Designing a minibinder for a bacterial thioredoxin-like protein

The target was a bacterial protein containing a thioredoxin-like fold domain: MHSTIVFTDNLQKDAALSKRLNAPILLVVSQEHCPFCDLLKREVLNPMALSGDYRDKVVMREILIDLGESLINFEGKSEDAAEFAHRYDVYLTPTLLFLDPHGNELSKRIVDVNTVELFYFYLTSAIDSAREKMQ

The starting binder had 94 residues: MTEEEVRELAREIEERPERSVEEIRKYSLKELLDMLAKFTRMFEGAGRALLEKAEEEGEDGITEEEKDAFIVLALRYKALSRALREAIIEKLRR

This is the structural model for those sequences.
């Protein structure tokens, strides 16, 4: 049981879980040096994880793109995390991607919003939309 | 979090509602009711999670991470639910 968002270095493993649960992947593209990323984790993502509202309804994972780290991509190949993000045209952090087990975007991504207080509502709406498309 | 960190966070959260109130007033009554329901459910779920933890492992089993997440959520719930309720009342009175 996780009460915080989980870092990933293996999206193929996350995809397997997504298939098993029939649940979309929420991929938070983040940076180690990112105050807005920290704010969203503290005020939205971690409380959401604690609440259990979306347990087994979304596979929620985070990657960091500013540390030079690699990940196993959806094709099972090792790839630099920043290069992975750039293939999705992600240049700003935080960016939230809603993906199927093949890495296809299911619903509109979320990039920085002006009002952090309402972010949970944008997030849950996007998760619900992605879940519908998984059906 | 320390007591000082909690007080500083509470102050930051309370200073932000003025911008949130302006944004909140743009939403329909239906949207505001949905937002309040969702936020209340999240808060209730977090409380249930801590209660279950305390029942299973004792109060000492609740991690610092879990305590911090709940404290932050409680502070946000106080500020945001008040703002949502005020906006809802305003729309119902029209």

The site spanned two largely helical stretches of the target, one running from R42 and E43 past L50 and S51, the other carrying E117, L118, Y120 and F121. The target's N-terminus lay alongside, and three binder helices faced this surface. All structures and binding outcomes here were computed, not measured. Each design changed the best binder so far, called the template.

The first design was M35P/A49N. In helix 2, M35 had rested on target F121 and A49 on target L50. Checked in silico, the pair looked like a downgrade. P35 kept its partner and N49 hydrogen-bonded to the target's R55 and L50 backbone, but contacts with target E43, L118 and Y122 were lost elsewhere. Proline may have distorted the helix.

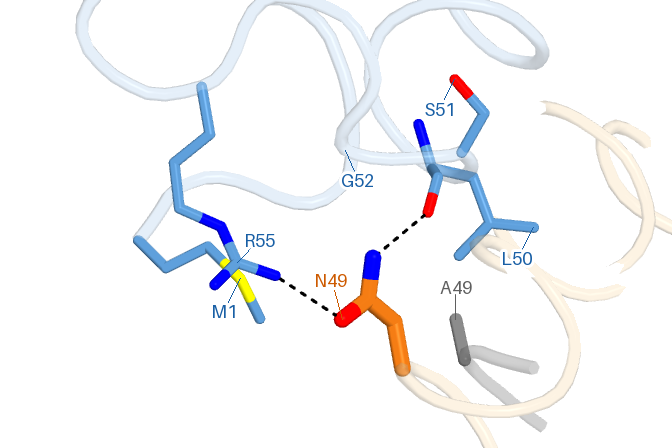
A49N is shown with the old side chain gray, the new one orange, and target residues including M1, L50 and R55 blue. Only one of the repeated predictions is pictured each time, with dashes for its possible hydrogen bonds; a bond that most other predictions lack is treated as absent in the text.

A46D/A69M replaced two alanines, A46 against target L50 and S51, and A69 in helix 3 against target N46 and L50. The variant was predicted to bind far worse. It could not be placed reliably on the target, perhaps because larger side chains did not fit around target L50.

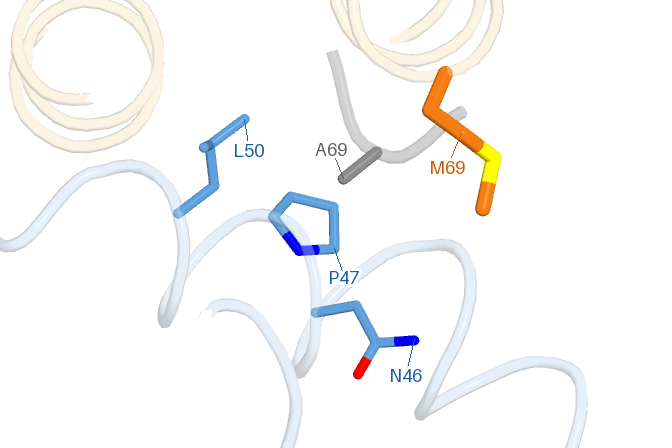
A69M is laid onto the template's pose beside target N46, P47 and L50.

F70Y/L84Y put two tyrosines in helix 3, where F70 had touched target L50 and L84 had no regular partner. In this binder, the changes reduced predicted binding. Y70 stayed on target L50 and Y84 only grazed target E117 and L118, while binder R76 lost its hydrogen bond to the target's E117 backbone. The added bulk may have disturbed neighbouring contacts.

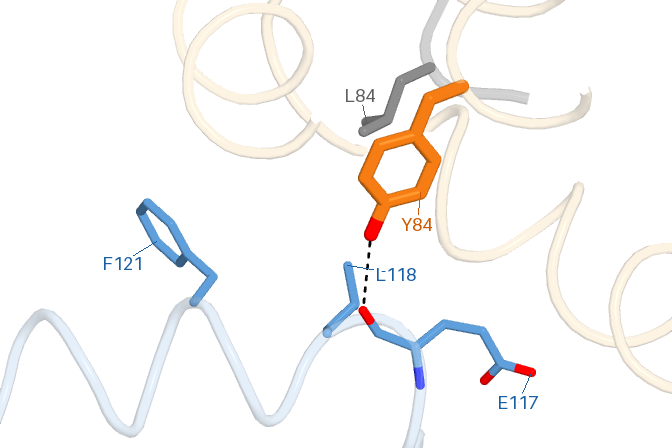
L84Y is shown with target E117, L118 and F121.

L33F/M42Q changed helix 2, where L33 made no lasting target contact and M42 lay against target M48, S51 and Y120. Compared with the template, it was predicted to enhance affinity, and both changes were kept. F33 stayed off the interface, Q42 met target D53 and Y120, and binder K38 gained contact with target Y120 and a hydrogen bond to target T124. Glutamine may suit this partly polar patch, though the changes were not tested separately.

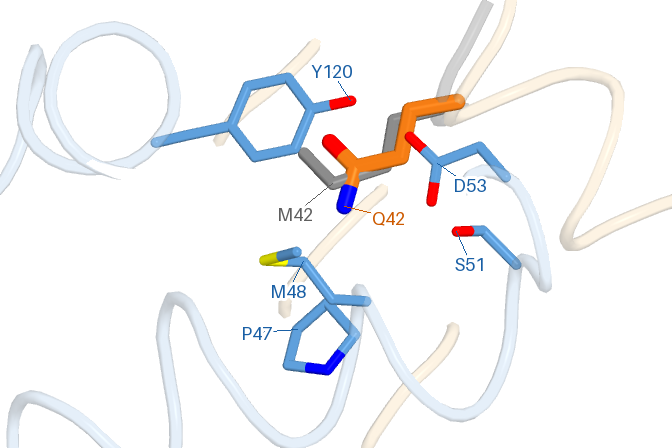
M42Q is shown with target M48, S51, D53 and Y120.

E66W replaced a helix 3 glutamate that touched target S3 and L50. In silico, it looked like a step down. W66 retained both partners and its backbone hydrogen-bonded to S3, but binder K53 left target M1. The large ring may have crowded the target's N-terminus.

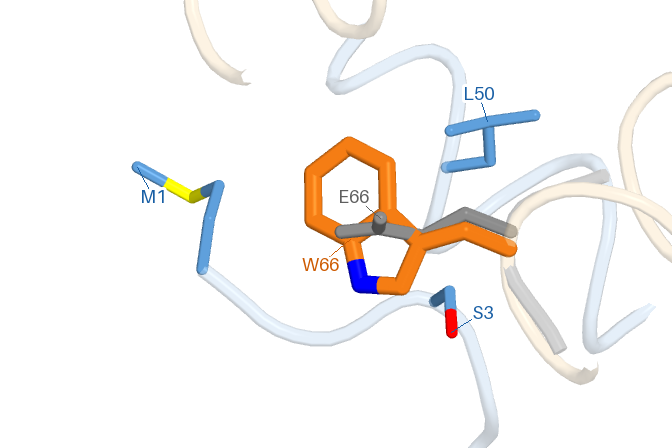
E66W is shown with target M1, S3 and L50.

K38M/Q42M came next. K38 had hydrogen-bonded to target Y54 and T124, formed a salt bridge with target D128 and leaned on target Y120 and F121, while Q42 touched target D53 and Y120. The variant was expected to bind worse. Both methionines packed against the target, but M38 made none of lysine's polar bonds, suggesting that greasy contact was a poor substitute.

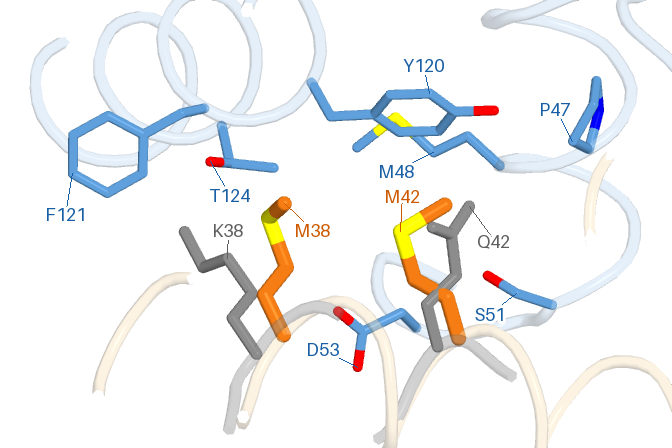
K38M/Q42M is shown with target M48, S51, D53, Y120, F121 and T124.

E66D/V72T altered helix 3, where E66 met target S3 and L50, and V72 met target R42 and E43. Here the changes boosted predicted binding and joined the template. D66 hydrogen-bonded to S3 through both backbone and side chain, T72 kept valine's partners, and binder A49 and L50 settled onto target L50. The shorter acid may have allowed a closer fit, while threonine may suit its charged neighbours.

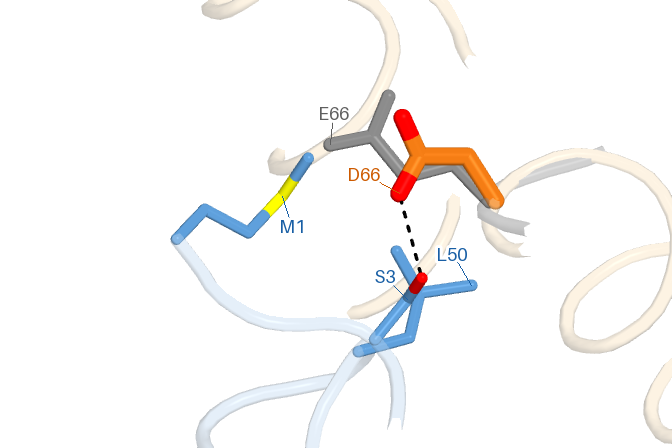
E66D is shown with target M1, S3 and L50.

K38I/D66G replaced the lysine bonded to target Y54, T124 and D128, and the aspartate bonded to target S3. Relative to the template, it was predicted to reduce affinity sharply. No dependable complex emerged. Removing polar anchors from two helices could explain that, as could glycine loosening helix 3.

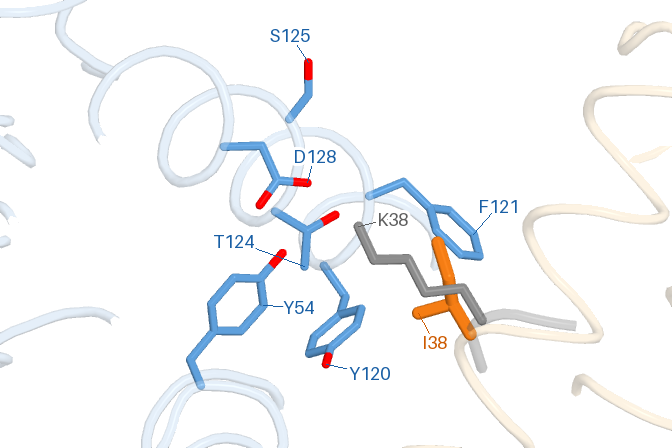
K38I is shown with target Y54, Y120, T124 and D128.

A46T/A69Q changed the alanines lying against target N46, L50 and S51. The computed result was a large downgrade. T46 kept its contacts and Q69 bonded to the target's S3 backbone, but position 69 and binder A49 both left target L50. As with A46D/A69M, the likely problem was too little room.

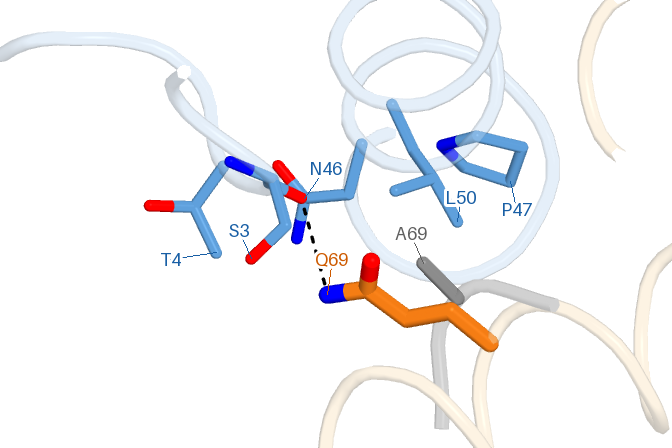
A69Q is shown with target S3, N46 and L50.

D34E lengthened a helix 2 acid that had no consistent target partner. The variant was predicted to bind about as well, and the template kept D34. E34 also stayed clear of the target, so a swap that preserved charge probably had little to disturb.

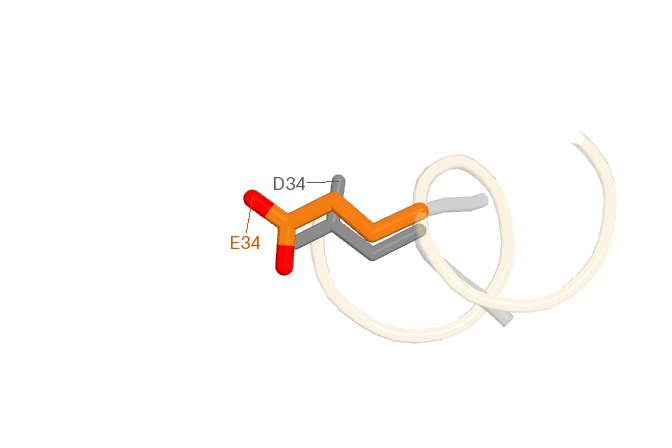
D34E is shown with no target residue near enough to draw.

K38M/R76A replaced two basic residues. K38 had bonded to target Y54, T124 and D128, while R76 in helix 3 formed a salt bridge with target E43 and bonded to the target's E43 and E117 backbones. In this binder, the changes greatly reduced predicted binding. The binder's placement became uncertain, plausibly because neither new side chain could make those bonds.

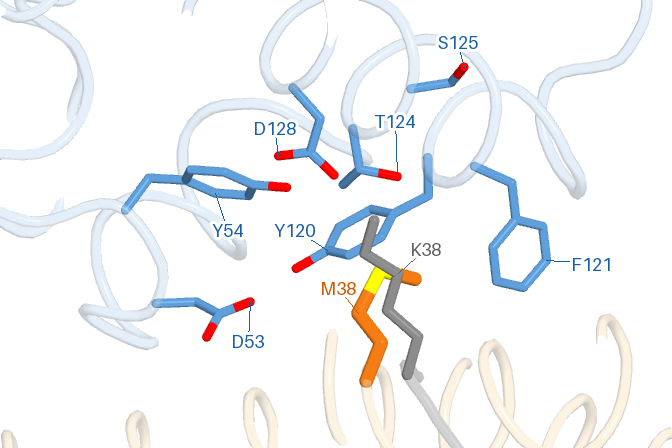
K38M is shown with target Y54, Y120, T124 and D128.

E12D/L80F shortened a helix 1 residue that brushed target R42 and enlarged a helix 3 residue resting on target F121. Against the template, predicted affinity fell steeply. D12 had no stable partner, F80 met target E117 and L118 instead of F121, and binder K38 lost its bonds to target Y54 and D128. The ring may have shifted how the binder sat.

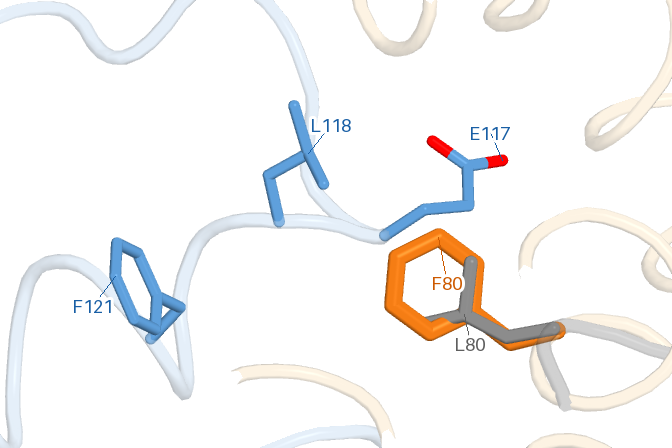
L80F is shown with target E117, L118 and F121.

Q42A/A49N changed the glutamine beside target D53 and Y120 and the alanine on target L50. Checked computationally, it looked like a major downgrade. A42 touched only Y120, and N49 reached target M1 and bonded to the target's L50 and S51 backbones. Binder K38 lost its Y54 bond and Y120 contact on the target, hinting that glutamine had helped position it.

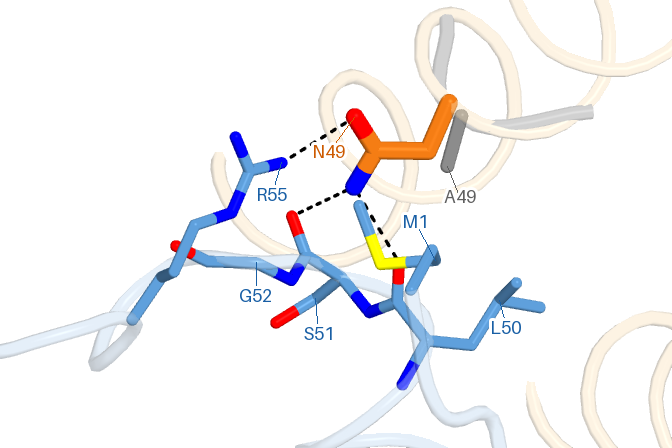
A49N is shown with target M1, L50 and S51.

K53F/T72G replaced the helix 2 lysine on target M1 and the threonine on target R42 and E43. The variant was modelled as binding much worse. F53 found target H2 and L50, but G72 held no contact, and binder E65 left target T4. Glycine probably left a gap and may have weakened its helix.

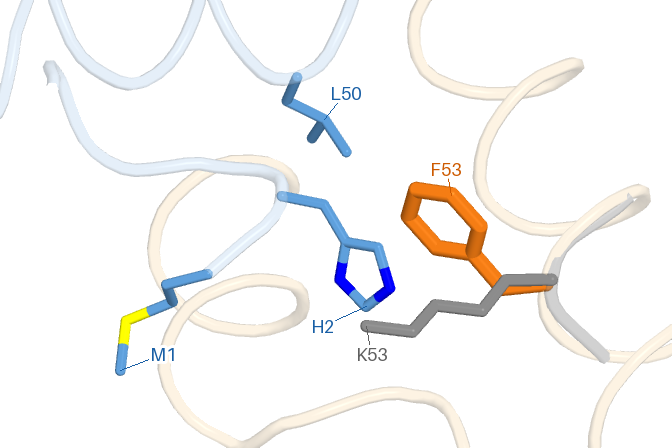
K53F is shown with target M1, H2 and L50.

E23A/K38M replaced a helix 1 glutamate that touched target L118 and hydrogen-bonded to target Y122, along with the lysine bonded to target Y54, T124 and D128. The changes cut predicted binding severely. There was no trustworthy arrangement to inspect, but the loss of polar bonds was again a plausible cause.

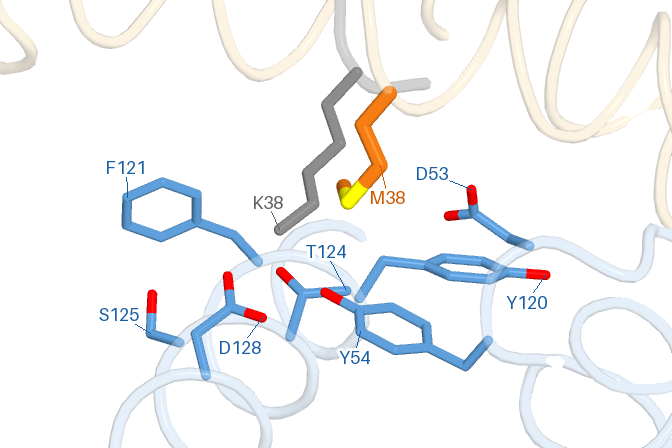
K38M is shown among target Y54, F121, T124 and D128.

P17V replaced a helix 1 proline that only skimmed target E117. Compared with the template, it was predicted to enhance affinity, and it was carried forward. V17 sat against E117 and binder E23 gained a hydrogen bond to target T115, although binder R76 lost its salt bridge with target E43. Valine may have offered both fuller contact and a more regular helix.

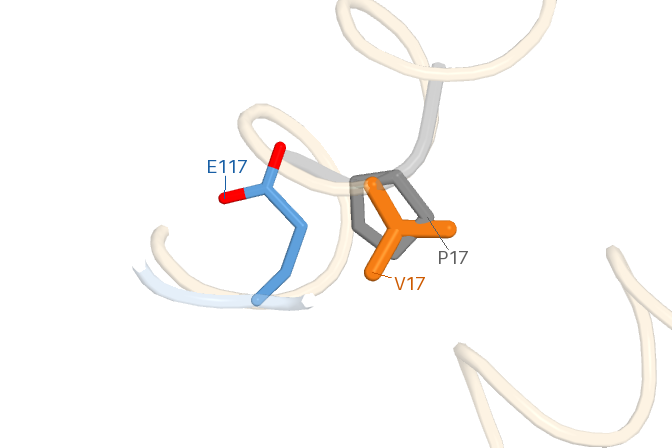
P17V is shown with target E117.

Q42M/D66E restored two starting residues, replacing the glutamine on target D53 and Y120 and the aspartate bonded to target S3. In silico, this looked like a big step down. M42 regained target M48 and S51, and E66 kept a bond to S3, but its backbone bond disappeared, as did binder K38's salt bridge with target D128. At least one of Q42 and D66 therefore seemed to matter in its own right.

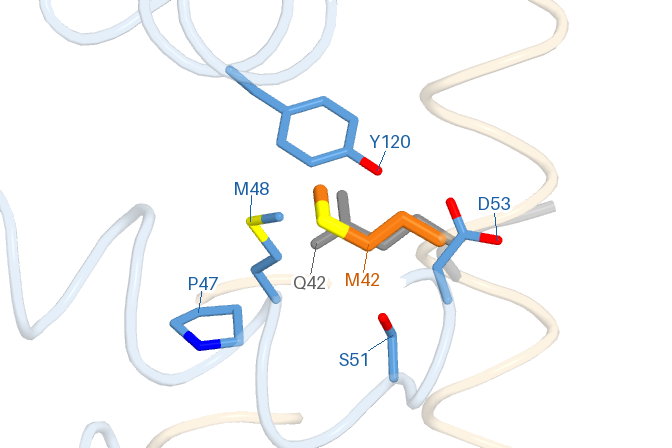
Q42M is shown with target M48, S51, D53 and Y120.

The best design carried P17V/L33F/M42Q/E66D/V72T and was predicted to bind far better than the start, with a confidently modelled interface: MTEEEVRELAREIEERVERSVEEIRKYSLKELFDMLAKFTRQFEGAGRALLEKAEEEGEDGITEEDKDAFITLALRYKALSRALREAIIEKLRR

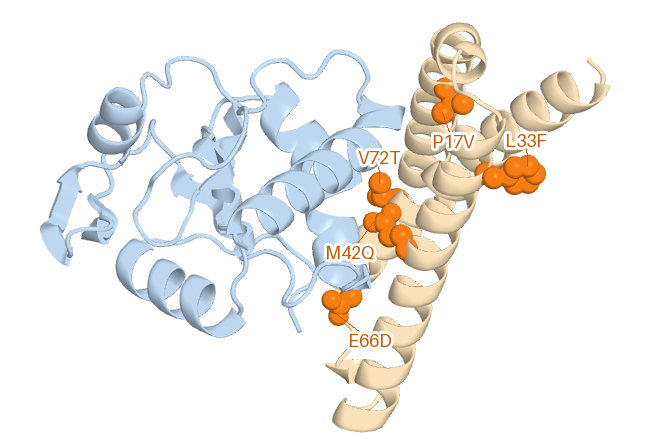
The final complex is shown with the target pale blue, the binder pale orange and the changed side chains as orange spheres.

For this target, the predictions favored polar anchors around a close-fitting hydrophobic centre. The anchors were lysine at binder position 38 for target Y54, T124 and D128, aspartate at 66 for target S3, glutamate at 23 for target T115 and Y122, and arginine at 76 for target E43 and E117. Glutamine at 42 and threonine at 72 sat beside charged target residues, and valine at 17 outperformed proline. In the centre, the favored binder kept small A46, A49 and A69, together with F70, around target L50, placed L73 on target P47, and covered target F121 with M35, F39 and L80.

The predictions went against designs that made binder K38 hydrophobic, enlarged those alanines, put aromatic rings at 66 or 80, or introduced proline or glycine into a helix. Most of that evidence came from paired changes, so it was firmer for the combinations than for any single position.